# Substitutions in a nanobody modelled against an AefR-like repressor

The target is an AefR-like transcriptional repressor from Chelatococcus asaccharovorans, possibly a single domain of the full protein. The site combines a largely hydrophobic helical surface with an adjoining loop and the C-terminal tail. The binder is a 125-residue nanobody, numbered sequentially rather than by an antibody scheme. Nothing here has been measured: all structures and effects on binding are model predictions.

Target sequence: MFLQRAVIGVVPRFPAIGAAIFESGPRALTERLAKLLAEAHEAGRLRVANPALAAVQFLSIVRGDLDIRGLLLPATPPRRAEIDAQIEAAIELFLHFYGPSEP

Starting nanobody: QVQLVESGGGSVQAGGSLRLSCAASGTTSSLFAMGWFRQAPGKEREGVAALILVFEYTYYADSVKGRFTVSLDNAKNTVYLQMNSLKPEDTALYYCAAVNYYIRGPLDPSKYRYWGQGTQVTVSA

Folding the sequences together gives this model.
């Protein structure tokens, strides 16, 4: 439940992820994201040597510990603000590493 | 090497809507972020909305959340700002800006390298 909430929470800001979830399911989400990252690399918008690995890394840092918290602490779900902050931090971390450098 | 041209400004009554456009040309394939900034008379330039191009990931100033929407037409290298429920305090010269490398704080005008000349938005009470 909470893993799905974290991933779905990125959908308004990353529409392509929403389409992948709708069309294909979790394994296909990773493959679709890898394709999007490869395209971004070819365009020069990111510097991604291994798109498949980067897709797994992105989804892992977005998920954080939300999955395990949902299973072990079902009576204390994370607040929306906490989920949003975690997603924003994950995106910043990812883009900091994979974004193009200042010349 | 990147040129930005804003359009769509004008005058509107409070509660009205406007749509700004920013067409990018030149070496646009490497752009990382594009954003909208505004400057009212006597005030400093402030971030309004921004978009990280690779994911169309968006940022908004608190004062415009729920009213303004930034979007990208990738085929046209054009970023839009849909402004709804306009208020007199939204009156300002609106600028489009872009940068071709990673930045932190996409609503910070000091982080942007390329700037348009601006388009005026006037909202009357």

Each trial makes substitutions in the running best, initially the starting nanobody, and is compared with it.

## The target's tail and C-terminal helix

Trial 1 combines T58A/Y101R, and predicted affinity decreases sharply. In the starting binder, the backbone of T58 in CDR2 hydrogen-bonds to target R13, and Y101 in CDR3 lies against target S101, E102 and P103. The variant cannot be placed reliably, and neither substitution can be singled out.

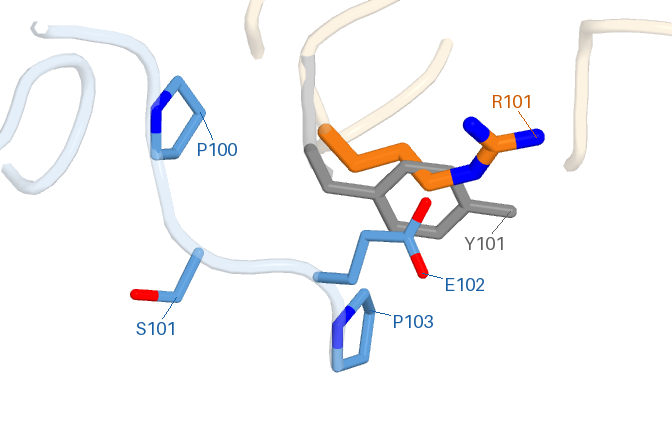
Binder Y101R near target P100 to P103, with the old side chain gray, the new one orange and target residues blue. Only one of the repeated predictions is pictured each time, with dashes for its possible hydrogen bonds; some don't hold up in repeat predictions, and the text doesn't count them.

Trial 2, F32I in CDR1, makes predicted binding stronger. The phenylalanine touches target L95 and P100, while isoleucine keeps only P100. Elsewhere, binder F55 trades target L37 for I91, and binder Y57 gains packing on target I87 and a hydrogen bond to E88. Binder Y102 loses target G99 and its backbone hydrogen bond with P100. The smaller side chain may let CDR2 settle better against the helix. F32I is carried forward.

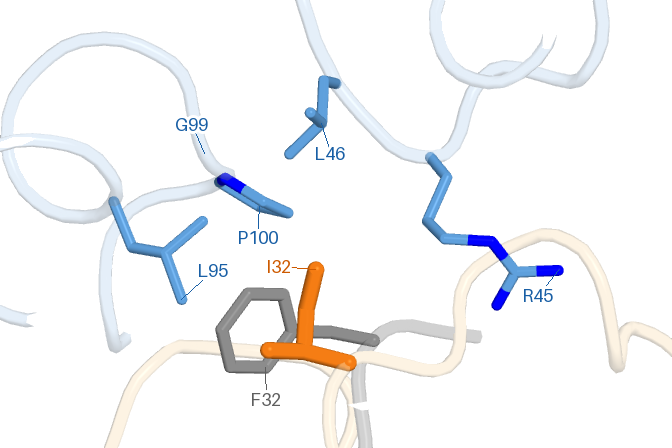
Binder F32I with target R45, L46, L95, G99 and P100.

In trial 3, Y101R alone lowers computed binding. Arginine forms a salt bridge with target E102 but gives up the tyrosine's packing on E102 and P103, while binder R104 picks up contact with target E92. An exposed charge pair apparently does not make up for a ring resting on the tail.

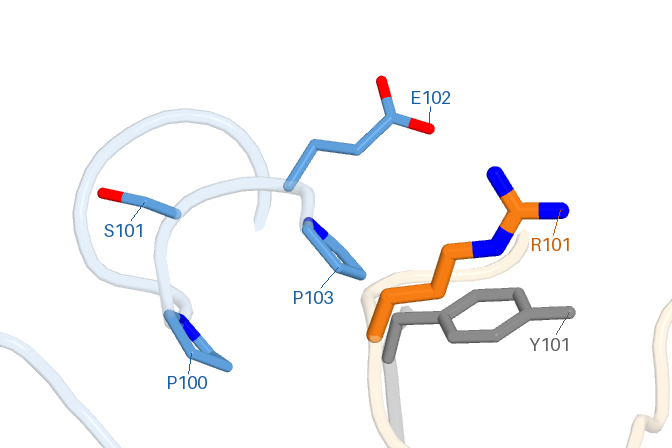
Binder Y101R with target P100, S101, E102 and P103.

Trial 4, Y57L in CDR2, is computed to be strongly unfavorable. The tyrosine hydrogen-bonds to target R13 and E88 and packs against them and F14, I87 and I91. With leucine, no dependable binding arrangement emerges. Hydrophobicity alone seems insufficient at a spot that mixes charged and nonpolar residues.

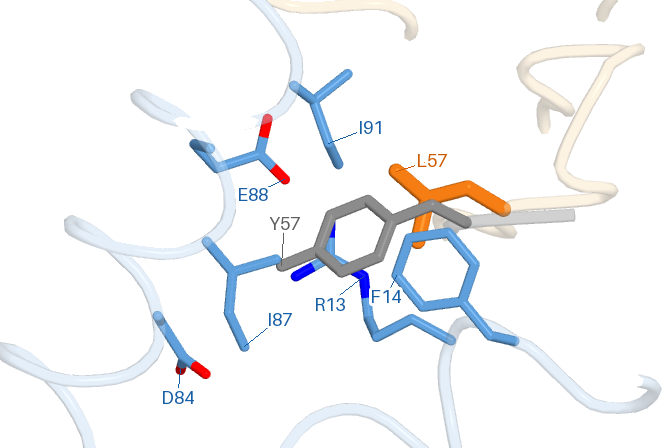
Binder Y57L with target R13, F14, D84, I87, E88 and I91.

With I32Y in trial 5, predicted affinity decreases. Both side chains touch target P100. Binder Y102 regains its contacts with target G99 and P100 and hydrogen-bonds to E92, but the CDR2 contacts gained in trial 2 disappear. Phenylalanine and tyrosine thus behave alike here, suggesting that a ring favors contact with the tail at the expense of the helix.

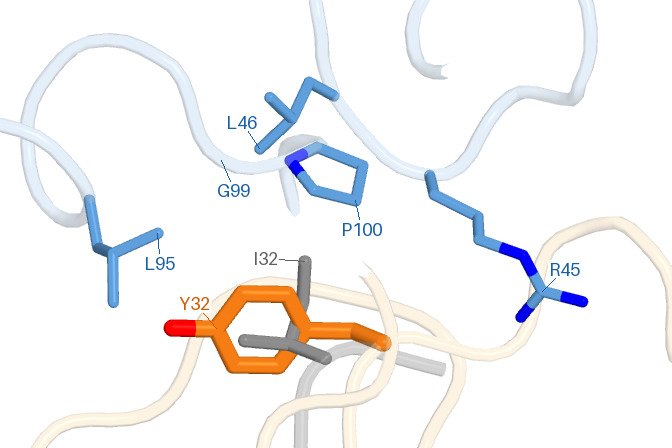
Binder I32Y with target R45, L46, L95, G99 and P100.

## CDR2 and the neighboring loops

Trial 6 pairs L31Q/Y57D, and computed binding goes down steeply. Binder L31 in CDR1 hydrogen-bonds to target R45 through its backbone, which glutamine could in principle also do. Aspartate at 57 removes the ring and would bring negative charge near target D84 and E88. That is a plausible cause, but the variant's placement is uncertain and the substitutions are not separated.

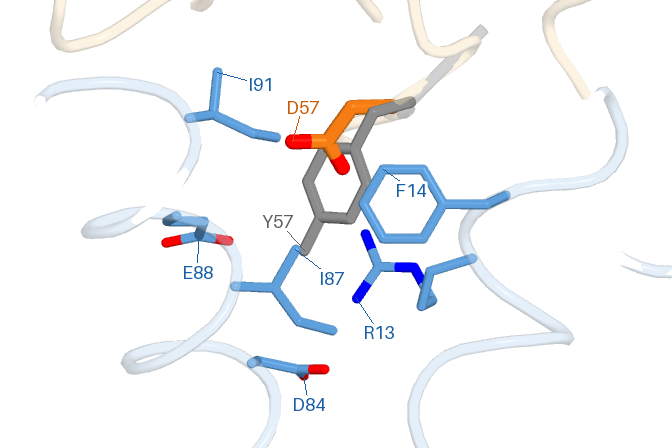
Binder Y57D, laid onto the earlier design's pose, with target R13, F14, D84, I87, E88 and I91.

Predicted binding is weaker in trial 7, which makes E56Y/Y59W in CDR2. Binder E56 touches target A16, whereas the tyrosine finds no stable partner. Tryptophan at 59 rests on target E88 as its predecessor does, and binder V54 gains target R45. The larger rings reach no new target residues, though either could account for the decline.

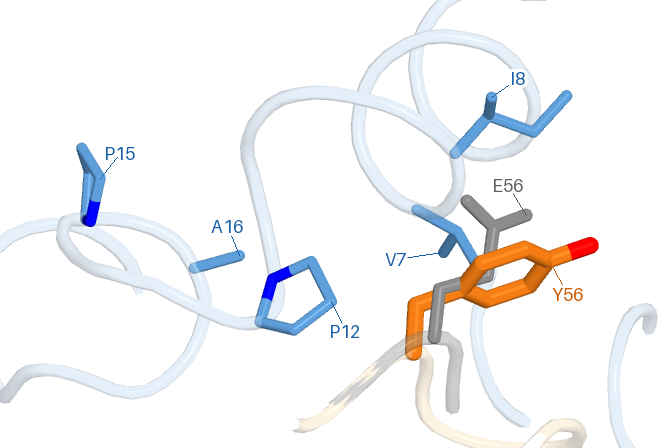
Binder E56Y with target V7, I8, P12, P15 and A16.

Trial 8, Y101T, is computed to be unfavorable. The short threonine still touches target E102 but no longer reaches P103. Arginine loses the same contact, which supports the inference that a ring against this proline is useful.

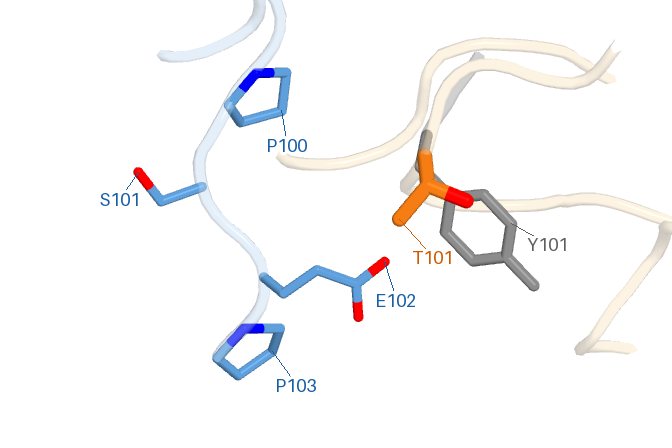
Binder Y101T with target P100, S101, E102 and P103.

For F55L/Y102H in trial 9, predicted affinity decreases greatly. Binder F55 in CDR2 sits among target F14, L33, F58, I91, F94 and L95, and leucine retains only F14 and I91. Histidine at 102 keeps the tyrosine's contacts with target E92 and L95. Binder V54 gains target A40, and binder T58 forms a backbone hydrogen bond with target R13. An underfilled hydrophobic pocket is the likelier explanation, although F55L is not tested alone.

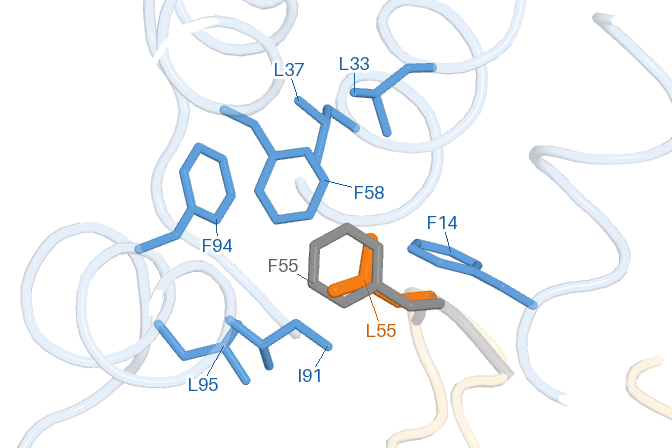
Binder F55L with target F14, L33, L37, F58, I91, F94 and L95.

Trial 10 makes Y57E/N100W, and predicted binding is much weaker. Binder N100 in CDR3 only grazes target P100, while Y57 has extensive contacts, and the variant yields no trustworthy complex. Glutamate might be repelled by target D84 and E88, but the bulky tryptophan could also contribute.

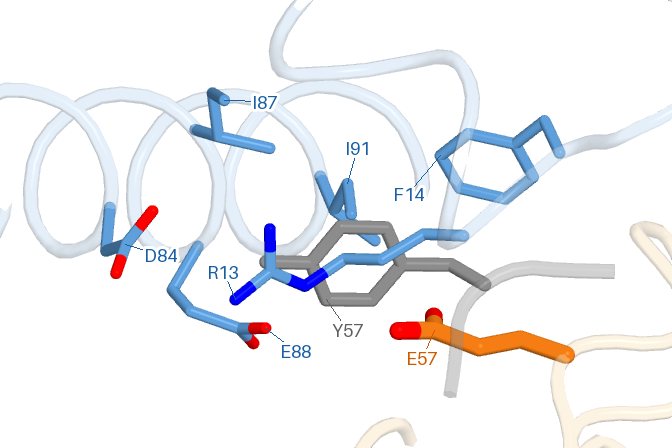
Binder Y57E with target R13, F14, D84, I87, E88 and I91.

In trial 11, V54T in CDR2 sends computed binding far down. Threonine touches target L46 just as valine does. Binder F55 even gains target L37, and binder S29 and T58 form backbone hydrogen bonds with target R45 and R13, respectively. These contacts do not explain the loss. One possibility is the cost of burying a hydroxyl group against a nonpolar surface.

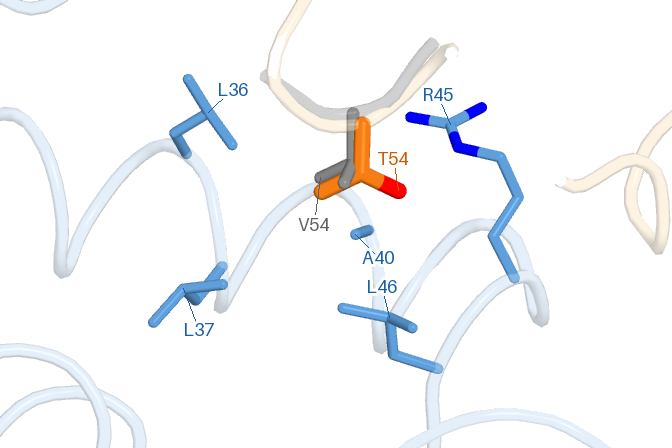
Binder V54T with target L36, L37, A40, R45 and L46.

## The target's R45 loop and tail

Trial 12 introduces S30T/L53I, and predicted affinity increases. In CDR1, serine at 30 brushes target R45, while threonine lightly touches A43 and G44 as well. In CDR2, position 53 goes from marginal contact with target R45 to packing against it. The β-branched side chains may fit this loop more closely, but their separate contributions are unknown. Both are carried forward.

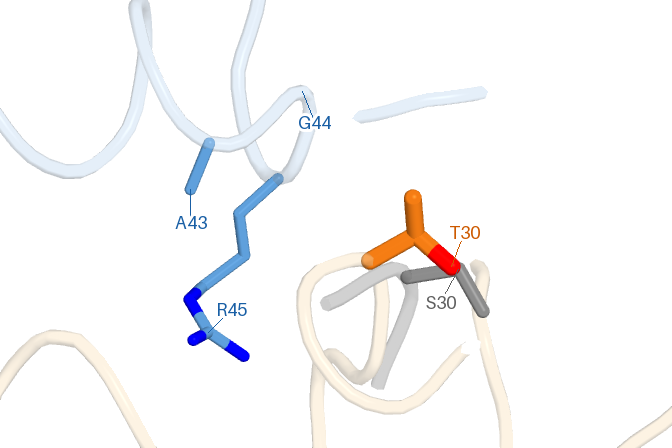
Binder S30T with target A43, G44 and R45.

N100R, in trial 13, leaves computed binding essentially unchanged. Arginine, like asparagine, hardly reaches target P100, so its charge seems to find no partner. The running best keeps N100.

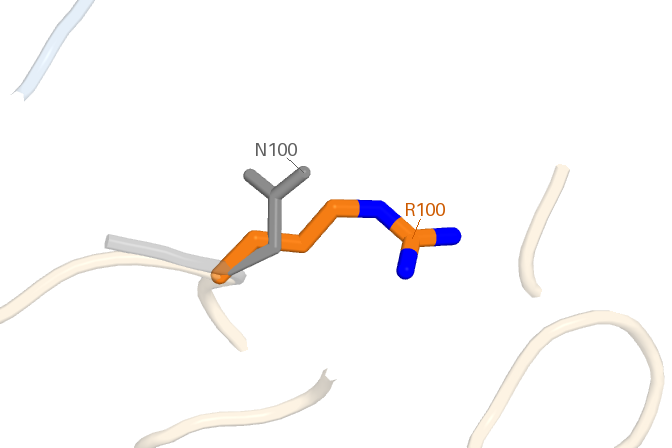
Binder N100R, with no target residue near enough to be drawn.

Trial 14, Y102R in CDR3, is computed to be favorable. The tyrosine lies against target E92 and L95. Arginine leaves E92 and runs along L95, H96, G99, P100 and S101, hydrogen-bonding to the backbone of H96, while its own backbone bonds with that of P100. Binder I52 gains target L95, and binder I32 loses target P100. A long, flexible hydrogen-bond donor appears to suit the end of the helix, where backbone carbonyls are exposed. Y102R joins the running best.

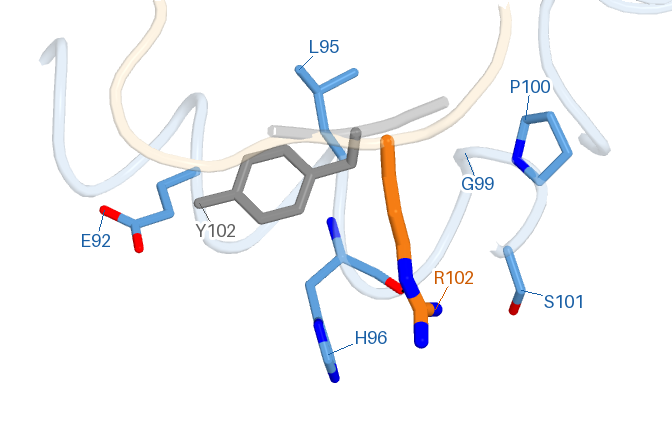
Binder Y102R with target E92, L95, H96, G99, P100 and S101.

With L31M in trial 15, predicted affinity stays about level. Both residues hydrogen-bond to target R45 through their backbone, so the side chain probably matters little in this exchange. L31 is retained.

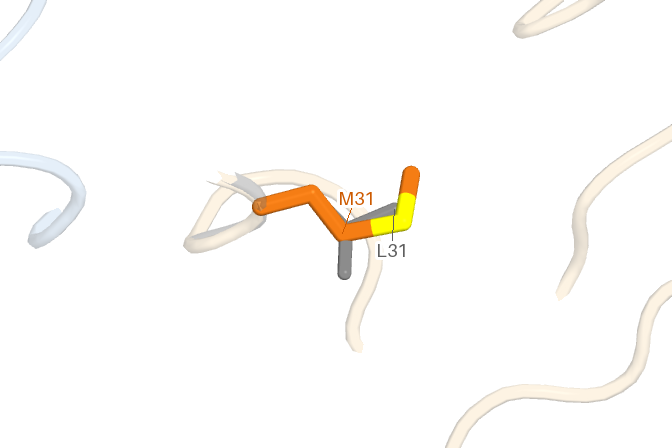
Binder L31M, with no target residue near enough to be drawn.

## The helical face and its margins

Trial 16, I52S in CDR2, makes predicted binding weaker. Isoleucine packs against target L95, whereas serine only skims I91 and L95. Binder I32 shifts from target R45 to L95, binder V54 gains target R45, and binder R102 loses packing on target P100. A small polar residue probably leaves this hydrophobic part of the helix poorly covered.

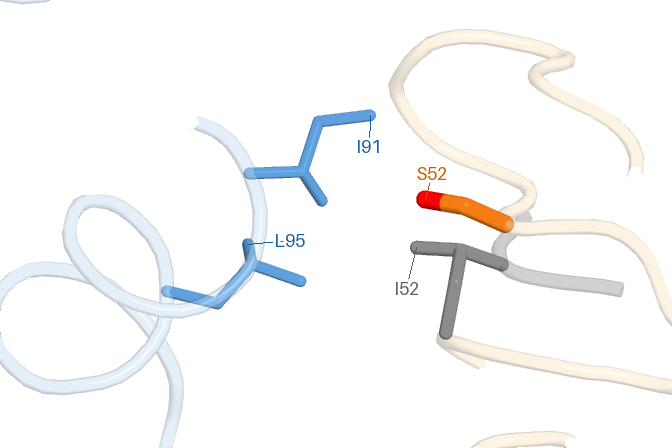
Binder I52S with target I91 and L95.

R104N in trial 17 is computed to be roughly neutral. Both CDR3 side chains touch target E92, and binder I32 moves from target R45 to P100. Positive charge here seems dispensable despite the acidic neighbor. The running best keeps R104.

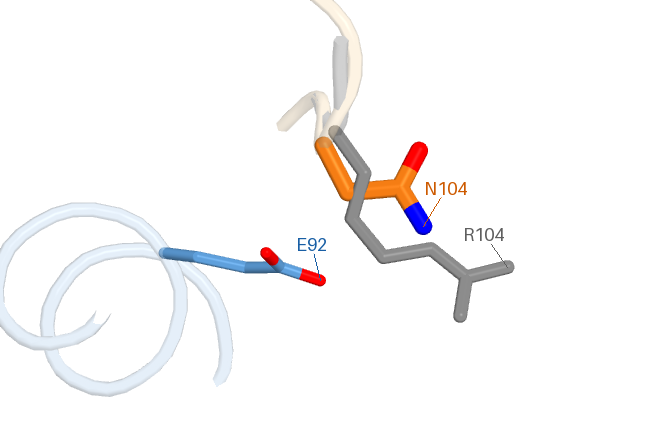
Binder R104N with target E92.

Computed binding hardly moves with T30R in trial 18. Threonine and arginine both rest on target G44, and the added length and charge bring no new contact. T30 stays.

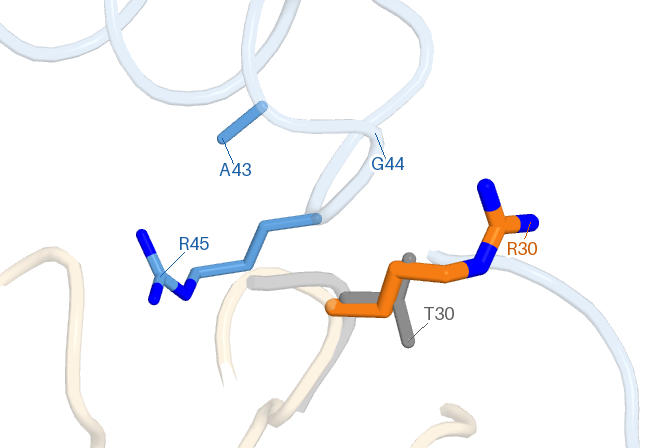
Binder T30R with target A43, G44 and R45.

In trial 19, Y57K, predicted affinity decreases. Tyrosine here packs on target I87, E88 and I91 and hydrogen-bonds to E88. Lysine forms salt bridges with target D84 and E88 and touches R13, F14, I87 and I91, but its charge sits close to the like-charged R13. Binder I52 gains target I91, and binder F55 loses target L33. Lysine fares better than leucine did, yet an uncharged ring with a hydroxyl seems the best match for this mixed surface.

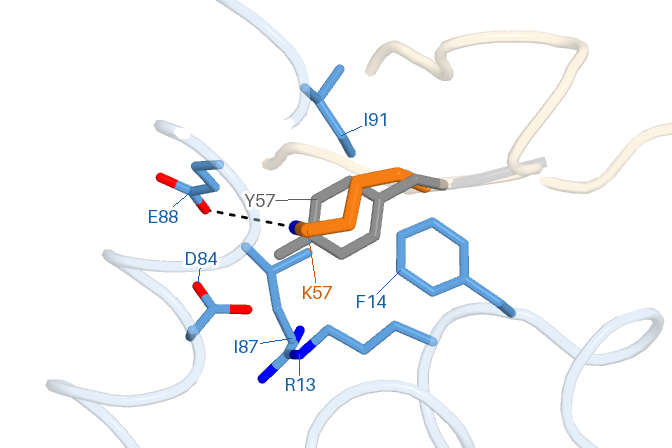
Binder Y57K with target R13, F14, D84, I87, E88 and I91.

## The resulting interface

The best design overall comes from trial 14 and carries S30T/F32I/L53I/Y102R. Its predicted binding is much stronger than that of the starting nanobody, and its interface is modelled with confidence.

Final nanobody: QVQLVESGGGSVQAGGSLRLSCAASGTTSTLIAMGWFRQAPGKEREGVAALIIVFEYTYYADSVKGRFTVSLDNAKNTVYLQMNSLKPEDTALYYCAAVNYRIRGPLDPSKYRYWGQGTQVTVSA

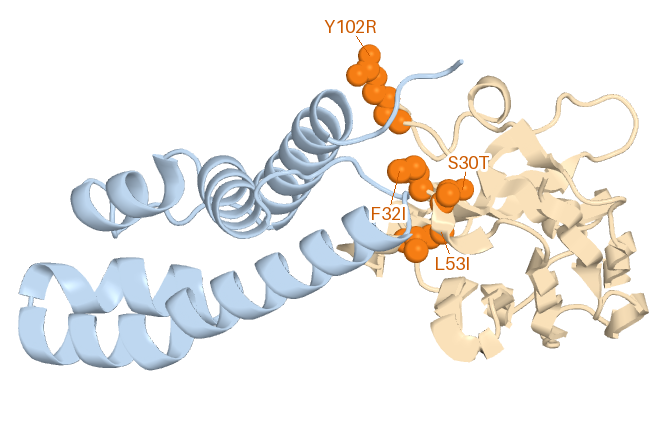
The final complex, with the target pale blue, the binder pale orange and side chains that differ from the start as orange spheres.

The predictions favor a hydrophobic CDR2 core. Binder F55 fills the pocket formed by target L33, F58, I91 and F94, flanked by aliphatic I52 on target L95 and V54 on target L46. Binder Y57 supplies both a ring against target I87 and I91 and a hydrogen bond to E88.

At the target's R45 loop, the predictions favor isoleucine over an aromatic residue at binder position 32, along with the T30/I53 pair and the hydrogen bonds made by binder S29 and L31. Toward the tail, they favor tyrosine at binder position 101, against target P103, and arginine at 102, bonding to the target backbone. Binder positions 30, 31, 100 and 104 tolerate the single substitutions tried.

The changes to avoid, by these predictions, are polar residues at binder positions 52 and 54, replacement of Y57 or Y101 even in exchange for a salt bridge, and probably a smaller side chain at 55.